# Side-chain swaps in an antibody against a lipoyl-binding domain

One threonine, on a strand of the target, takes hydrogen bonds from both chains of the starting antibody. The target is a lipoyl-binding domain-containing protein, and the binder is an Fv made of a heavy chain (HC) and a light chain (LC).

Target sequence: MSEVDFTLPQLAETLTEGTVTRWLKQPGDQVAEGEPLVEVETDKVNNQLESPVAGTLSEIVAPEGGTVPVGALLARLRTEKR

Starting Fv: VH: QVQLQESGPGLVKPSETLSLTCTVSGFSLSEYTVHWVRQAPGKGLEWLGVILSGGRTFYNTPFTSRLTISVDTSKNQFSLKLSSVTAADTAVYYCARIDSGNRYHWGQGTLVTVSS VL: EIVLTQSPDFQSVTPKEKVTITCRASQSVNNALHWYQQKPDQSPKLLIKHATTLQSGIPSRFSGSGSGTDFTLTINSLEAEDAATYYCQQPISGPRTFGQGTKLEIK

Structure prediction before any mutation:
Amino acid sequence: MSEVDFTLPQLAETLTEGTVTRWLKQPGDQVAEGEPLVEVETDKVNNQLESPVAGTLSEIVAPEGGTVPVGALLARLRTEKR
Amino acid sequence: QVQLQESGPGLVKPSETLSLTCTVSGFSLSEYTVHWVRQAPGKGLEWLGVILSGGRTFYNTPFTSRLTISVDTSKNQFSLKLSSVTAADTAVYYCARIDSGNRYHWGQGTLVTVSS
Amino acid sequence: EIVLTQSPDFQSVTPKEKVTITCRASQSVNNALHWYQQKPDQSPKLLIKHATTLQSGIPSRFSGSGSGTDFTLTINSLEAEDAATYYCQQPISGPRTFGQGTKLEIK
């Protein structure tokens, strides 16, 4: 099993941070590649960020309400691919 | 150009509700996340809560049962209500932007005294 | 809840000295750590964002360092106008927290 870091991407050139508004999945949930995991507010735009892999959401690192910098770890995923 | 101004009564009786308004100018409310922070006299800063530009609110844990933060977009106003106040709620109250990119601004603060 | 503990609580300093203030987080905040300056009867002013990024209009004698749990604010060659209380703040958890503050006085 492999652990995958799910981070806040550079959604816009000048973006420095985003606020987690809502987690759409909980630890233990199975997720598909491309499935929405979390809503993040950047500037005035609310974005749904999608899973990069199929697997299981193993840990939420950035809780709802928190503001994190670009590149920060939001969650950890587990995939059964090696 | 961006300004935040707190207003409200300076004196509130114990057990009553503290009610404050933050009037904002120089920007659109749809682009604005507003925090409330307080500071008891001679003490440090205490975060109370935030309302995000989409309207979601998050409150500091000790205040979840007593605190309401809201917005009236037609008036460019944010509101704070803190119920069942005691002398421990005496503080300078600030509204502020403290999470929004390059737009960190604090109001000047307003002192609220809780006294019989 | 993430607790931020500053050191020292108070320091009396001579102009032109180098001053170092520390902030320790009870758990990792990565680089999401901000420094504020508050002068008497004024609202707080952001000095440094994300541990190291000096804000526009802030003199270059201020600098920040650290990541994870241990952070430092440094004032090189202190000036009289730097007499103030300094706070660290983290935004990464739902409840934001501030350090208890460090008061600097000039002799």

That threonine is T67. Binder residues carry an HC or LC label, and unlabelled residues belong to the target. Numbering runs sequentially along each chain, not by an antibody scheme. All structures and binding outcomes here are computed predictions, not measurements. Each step modifies the reference, the best design so far, and is compared with it.

## Step 1: HC S30→R and HC Y104→F

HC S30, in CDR-H1, grazes K44, while HC Y104, in CDR-H3, lies just within reach of E17. The computed binding call for the pair is a loss, so the start remains the reference. The variant cannot be placed reliably on the target, and this step alone cannot assign the cost to either swap.

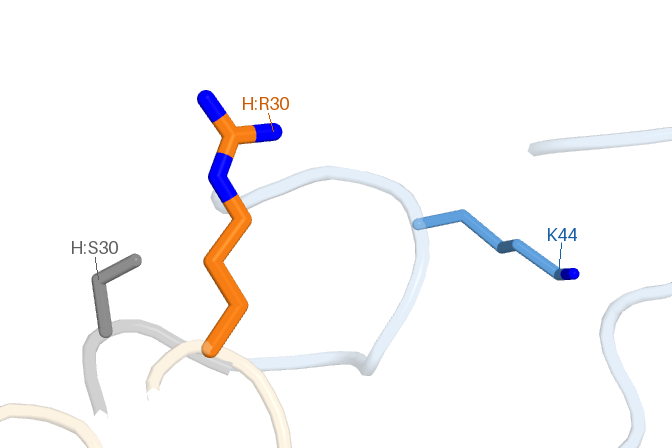
HC S30→R near K44, with the old side chain gray, the new one orange and the target in blue. The close-ups each come from a single predicted structure, whose polar contacts are dashed; some don't hold up in repeat predictions, and the text doesn't count them.

## Step 2: HC G101→S

HC G101, in CDR-H3, hydrogen-bonds to E17 through its backbone. Serine is predicted to leave the binder about equally potent, and it is not kept. HC S101 has no lasting contact, HC S100 loses its backbone bond to E17, and HC D99 stops packing against T67. A new hydrogen bond from HC N102 to T16 may offset these losses.

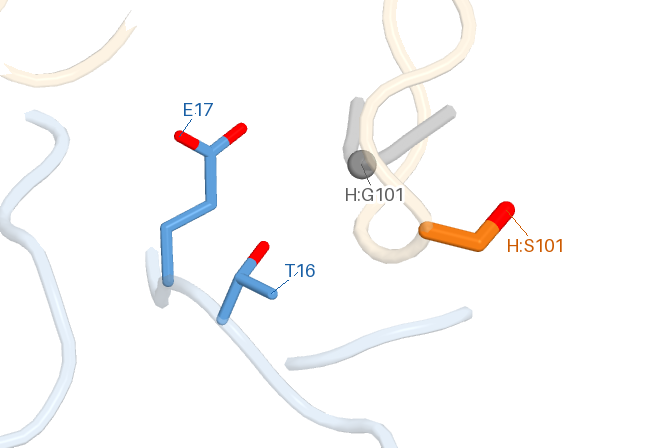
HC G101→S beside target T16 and E17.

## Step 3: HC F58→K

The ring of HC F58, in CDR-H2, rests against E64 and G65. In the lysine variant, the modelled interaction is greatly weakened, and the reference stands. No dependable pose emerges. Lysine could in principle pair with the glutamate, but a flexible, charged chain probably covers the exposed backbone at a glycine less well than a flat ring does.

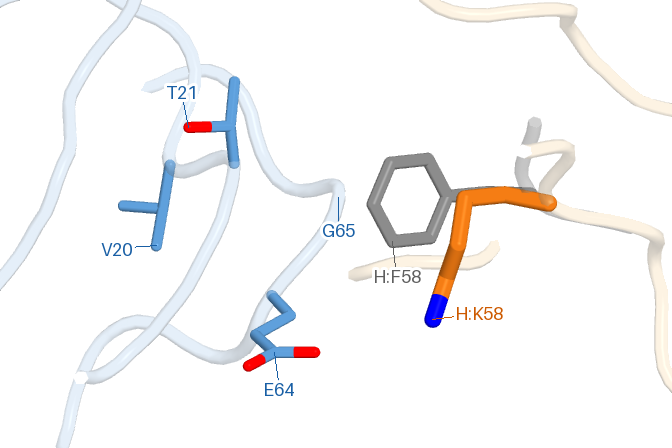
HC F58→K, laid onto the earlier design's pose, with target V20, T21, E64 and G65.

## Step 4: HC F58→Y

This swap adds a hydroxyl to the same ring over E64 and G65. If it goes ahead, the reference is expected to be the better binder, so phenylalanine stays. The pose is again uncertain. The loss is smaller than with lysine, suggesting that the ring is useful but that this spot accommodates a polar tip poorly.

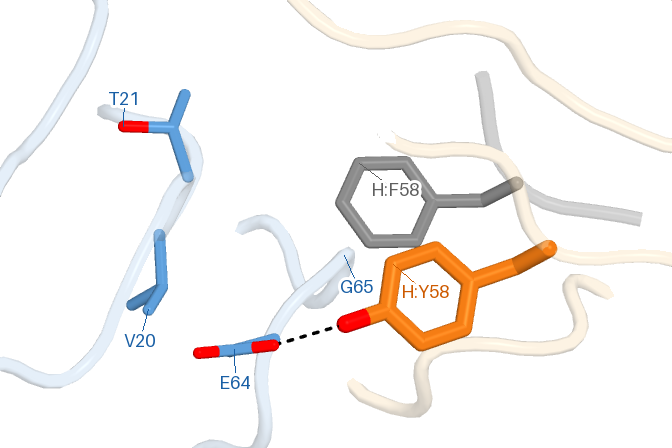
HC F58→Y with target V20, T21, E64 and G65.

## Step 5: HC R56→F

HC R56, in CDR-H2, forms a salt bridge with E64 and a hydrogen bond to the T21 backbone. The predicted call for phenylalanine is a large loss, and arginine is retained. There is no trustworthy structure to inspect, but phenylalanine has neither a charge nor a side-chain donor, which probably accounts for the result.

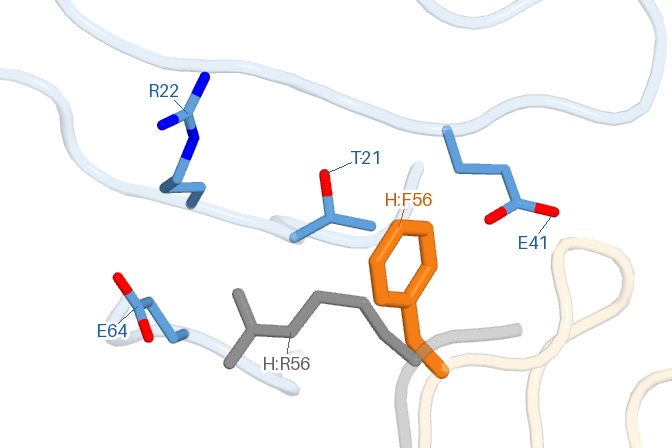
HC R56→F among target T21, R22, E41 and E64.

## Step 6: HC Y104→F

HC Y104, at the fringe of E17, now loses its hydroxyl with no accompanying swap. This is predicted to render the binder far less potent, and the reference is unchanged. The variant has no reliable pose. The hydroxyl may favor the nearby carboxylate, although so faint a contact hardly explains so large a loss. The milder result in step 1 suggests that HC S30→R partly compensates there.

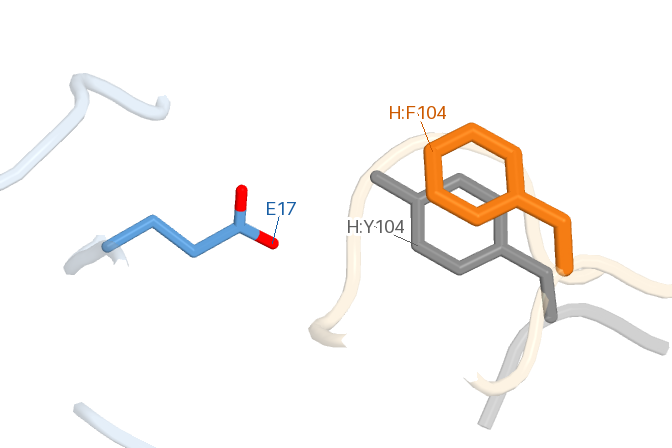
HC Y104→F near target E17.

## Step 7: HC G54→R

HC G54, in CDR-H2, only brushes E41. In the arginine variant, the computed interaction is strengthened, and this design becomes the reference. HC R54 lies against N46, and nearby HC L52 gains contact with T21. The long side chain plausibly reaches surface that glycine leaves uncovered, and its positive charge may suit the acidic surroundings.

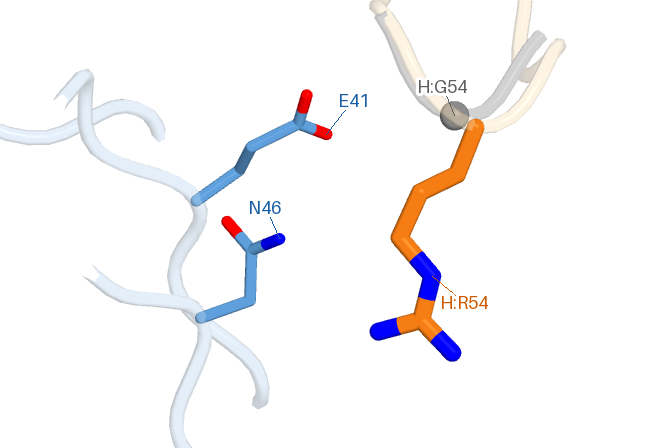
HC G54→R with target E41 and N46.

## Step 8: LC N31→I

LC N31, in CDR-L1, makes marginal contact with P69. With isoleucine in its place, the reference is predicted to be outperformed, so the swap is carried forward alongside HC R54. LC I31 packs against P69. A proline ring offers a hydrocarbon face, which probably suits a branched nonpolar side chain better than an amide.

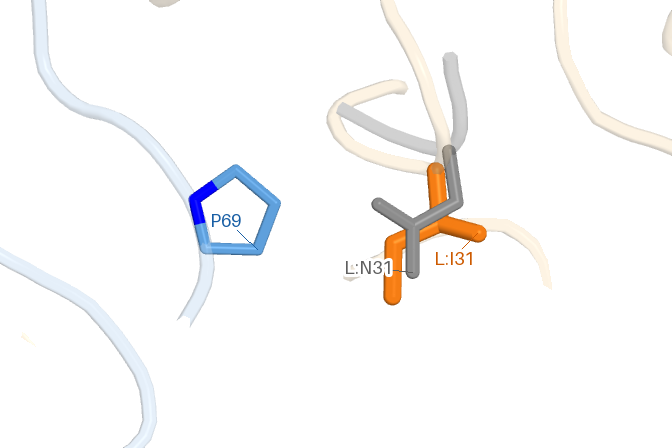
LC N31→I beside target P69.

## Step 9: LC G94→Q

LC G94, in CDR-L3, skims the stretch from P63 to G66. The modelled binding call for glutamine is a loss, and glycine stays.

LC Q94 packs against G65 and bonds to its backbone. Hydrogen bonds also appear from HC T33 to E41 and from HC D99 to T67, while HC R54 trades N46 for a salt bridge with E39. However, HC L52 leaves T19 and LC A32 leaves P69. Making room for glutamine may shift the interface, with the new polar contacts failing to repay the lost packing.

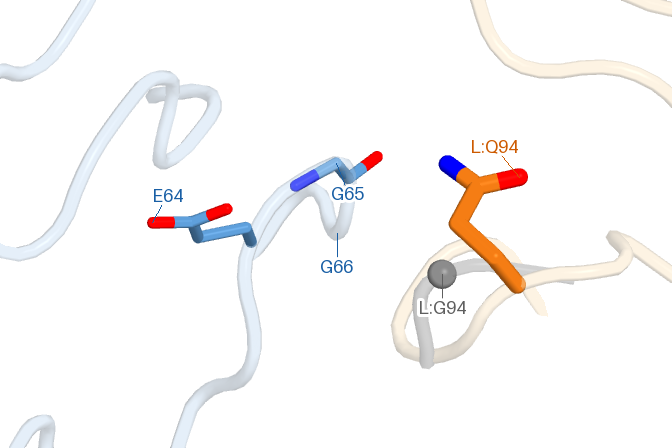
LC G94→Q with target E64, G65 and G66.

## Step 10: LC I31→T

LC I31 sits against P69, and threonine keeps its branching in a smaller, more polar form. The swap is expected to make the binder much less potent and is dropped. LC T31 scarcely reaches P69, and LC A32 loses its packing there too. As with asparagine, a polar side chain seems to cover the proline poorly.

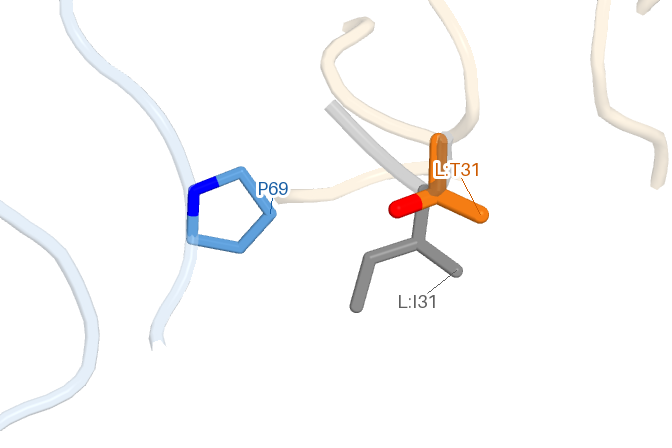
LC I31→T beside target P69.

## Step 11: HC D99→H

In the current reference, HC D99 of CDR-H3 packs against T67. In the histidine variant, the predicted interaction is weakened, so aspartate remains. HC H99 makes no consistent contact with the target. Its bulkier ring may not fit where the short carboxylate approaches the threonine.

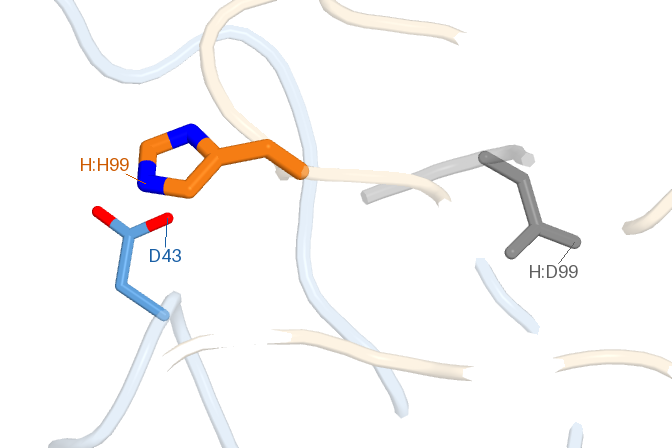
HC D99→H near target D43, with the old binder laid onto the new pose.

## Step 12: LC P91→H

LC P91, in CDR-L3, meets T67 through a hydrogen bond between their backbones. If histidine replaces it, the reference is predicted to be much the better binder, and proline is kept.

LC H91 preserves that bond and adds further bonding to the T67 backbone. LC I92 moves from V68 to V61 and A62, and HC S30 settles against K44, while LC A32 loses P69 and LC H50 loses T16. Proline's rigidity may hold the loop in a shape that supports the surrounding packing.

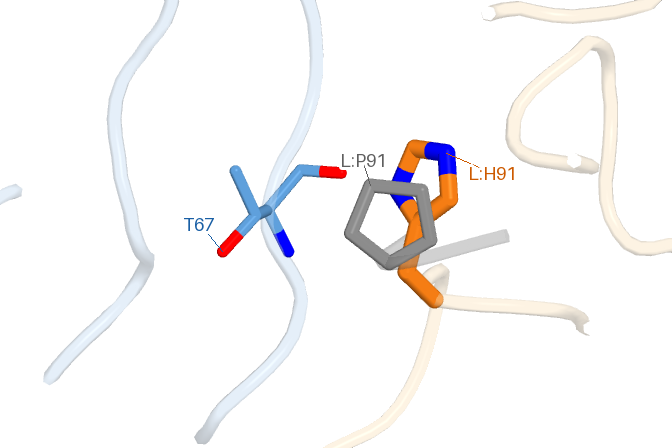
LC P91→H at target T67.

## Step 13: LC I92→E

LC I92, next along CDR-L3, makes a nonpolar contact with V68. The computed call for glutamate is a large loss, leaving the reference in place. No pose is secure enough to give new contacts. A likely cost is stripping water from a carboxylate beside a valine, on a target that is already acidic.

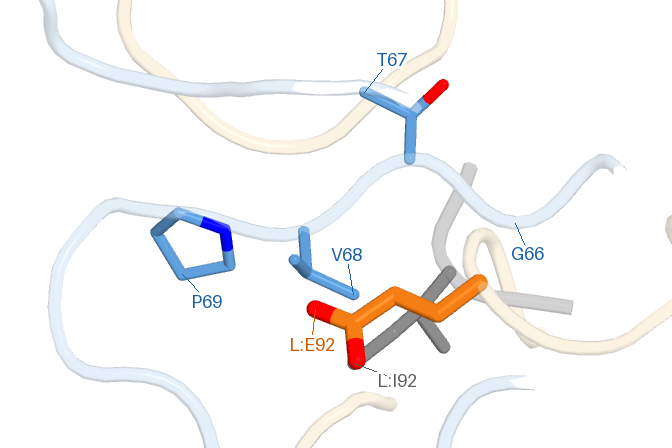
LC I92→E with target G66, T67, V68 and P69.

## Step 14: LC I31→T and LC G94→Q

These swaps together replace the isoleucine on P69 and the glycine that skirts P63 to G66. The pair is predicted to render the binder far less potent, and neither is adopted.

LC Q94 again packs against G65 and bonds to its backbone, while LC T31 hardly meets P69. Polar contacts form from HC R54 to E39, HC D99 to T67 and HC Y104 to E17, but packing is lost at T19, N46 and P69. Each swap is unfavorable alone, and neither appears to rescue the other.

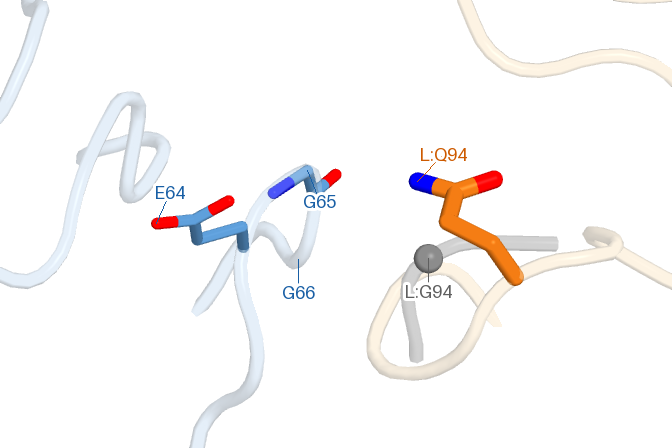
LC G94→Q, one of the paired swaps, with target E64, G65 and G66.

## Step 15: LC I92→R

Here a long, positive side chain replaces the isoleucine on V68. In this variant, the modelled interaction is weakened, and the reference holds. LC R92 hydrogen-bonds to the V61 backbone instead of packing against V68. HC Y104 gains a bond to E17, but LC K49 loses its salt bridge there and LC A32 leaves P69. Arginine costs less than glutamate, yet this patch seems to prefer a nonpolar partner to either charge.

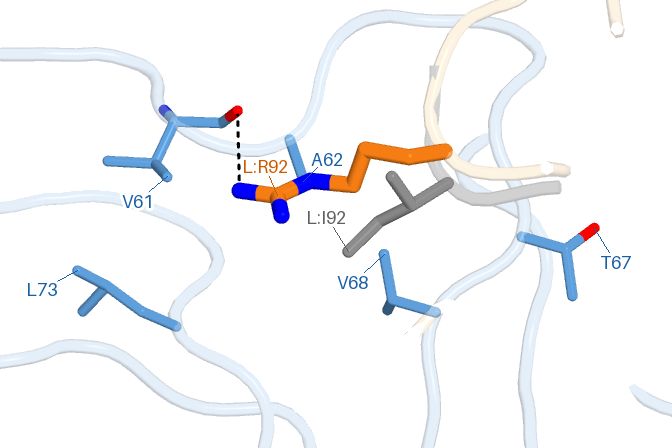
LC I92→R among target V61, A62, T67, V68 and L73.

## Step 16: HC Y32→R and LC I92→W

HC Y32, in CDR-H1, has no stable target contact, while LC I92 rests on V68. If both swaps go ahead, the reference is expected to be outperformed, and this variant replaces it.

LC W92 keeps V68 and spreads over V61, A62, P63 and A72, whereas HC R32 finds no steady partner. HC Y104 gains a hydrogen bond to E17, and LC A32 loses P69. The broad indole covering a nonpolar patch is a plausible explanation, but neither swap is tested alone, so the gain belongs to the pair.

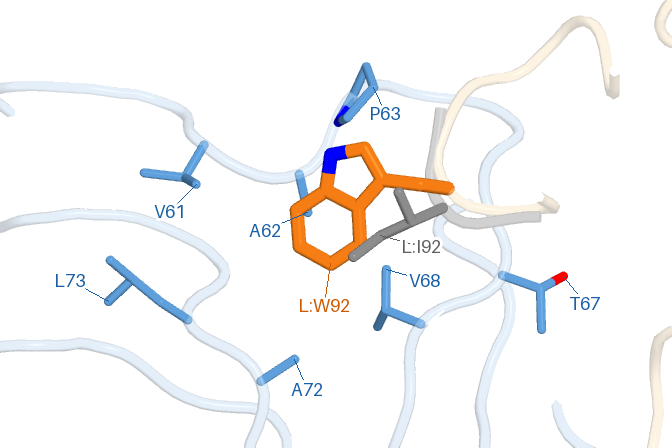
LC I92→W with target V61, A62, P63, V68 and A72 and their neighbors.

## Step 17: HC L52→I and HC R97→G

HC L52, in CDR-H2, spans T19 and T21, while HC R97, in CDR-H3, has no persistent contact with the target. The predicted binding call is a loss, and both swaps are discarded. HC I52 retains only T21, HC G97 remains unengaged, and HC D99 stops packing against T67. Altered branching may shorten the reach toward T19, or glycine may loosen CDR-H3; the effects cannot be separated.

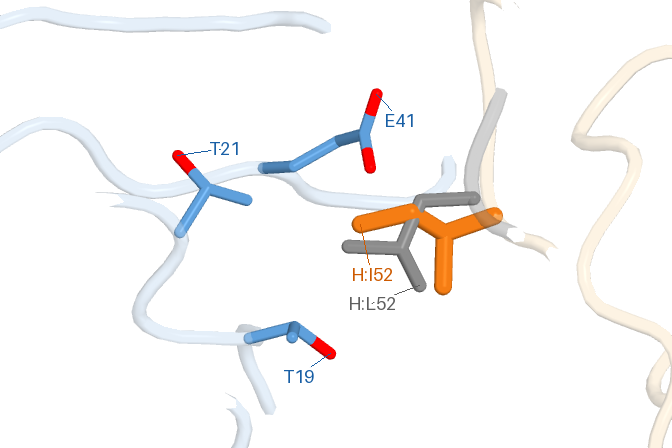
HC L52→I with target T19, T21 and E41.

## The final design

The best design overall is the variant from step 16, which carries HC Y32→R, HC G54→R, LC N31→I and LC I92→W. It is predicted to bind far better than the start, with moderate confidence in the modelled interface.

Final Fv: VH: QVQLQESGPGLVKPSETLSLTCTVSGFSLSERTVHWVRQAPGKGLEWLGVILSRGRTFYNTPFTSRLTISVDTSKNQFSLKLSSVTAADTAVYYCARIDSGNRYHWGQGTLVTVSS VL: EIVLTQSPDFQSVTPKEKVTITCRASQSVNIALHWYQQKPDQSPKLLIKHATTLQSGIPSRFSGSGSGTDFTLTINSLEAEDAATYYCQQPWSGPRTFGQGTKLEIK

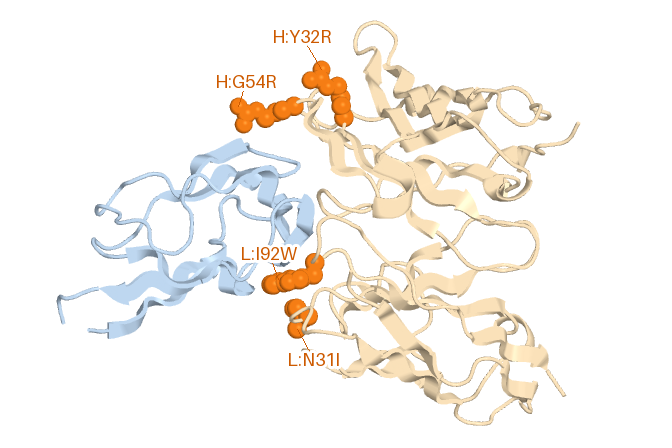
The whole final complex, with the target pale blue, the binder pale orange and side chains that differ from the start as orange spheres.

## What this target wants from a binder

The predictions favor a polar center around T67, held by the short carboxylate of HC D99, the backbone of LC P91 and the donor groups of LC R96. Nearby, T16 and E17 take hydrogen bonds from LC K49, LC H50 and HC Y104, where tyrosine is preferred to phenylalanine.

Along CDR-H2, they favor arginine at HC 56 for E64 and the T21 backbone, and at HC 54 for packing against E41 and N46. HC S53 bonds to E41, HC L52 covers T19 and T21, and HC 58 does best as a plain aromatic ring over E64 and G65.

On the light chain, they favor nonpolar cover: isoleucine at LC 31 on P69, and a large hydrophobe at LC 92 on the patch around V68, with tryptophan supported only in company with HC R32.

The predictions argue against charge at LC 92, small polar side chains at LC 31, polar tips at HC 58, and bulkier replacements for LC P91, LC G94 or HC D99. In these models, an added hydrogen bond often fails to pay for the packing it displaces.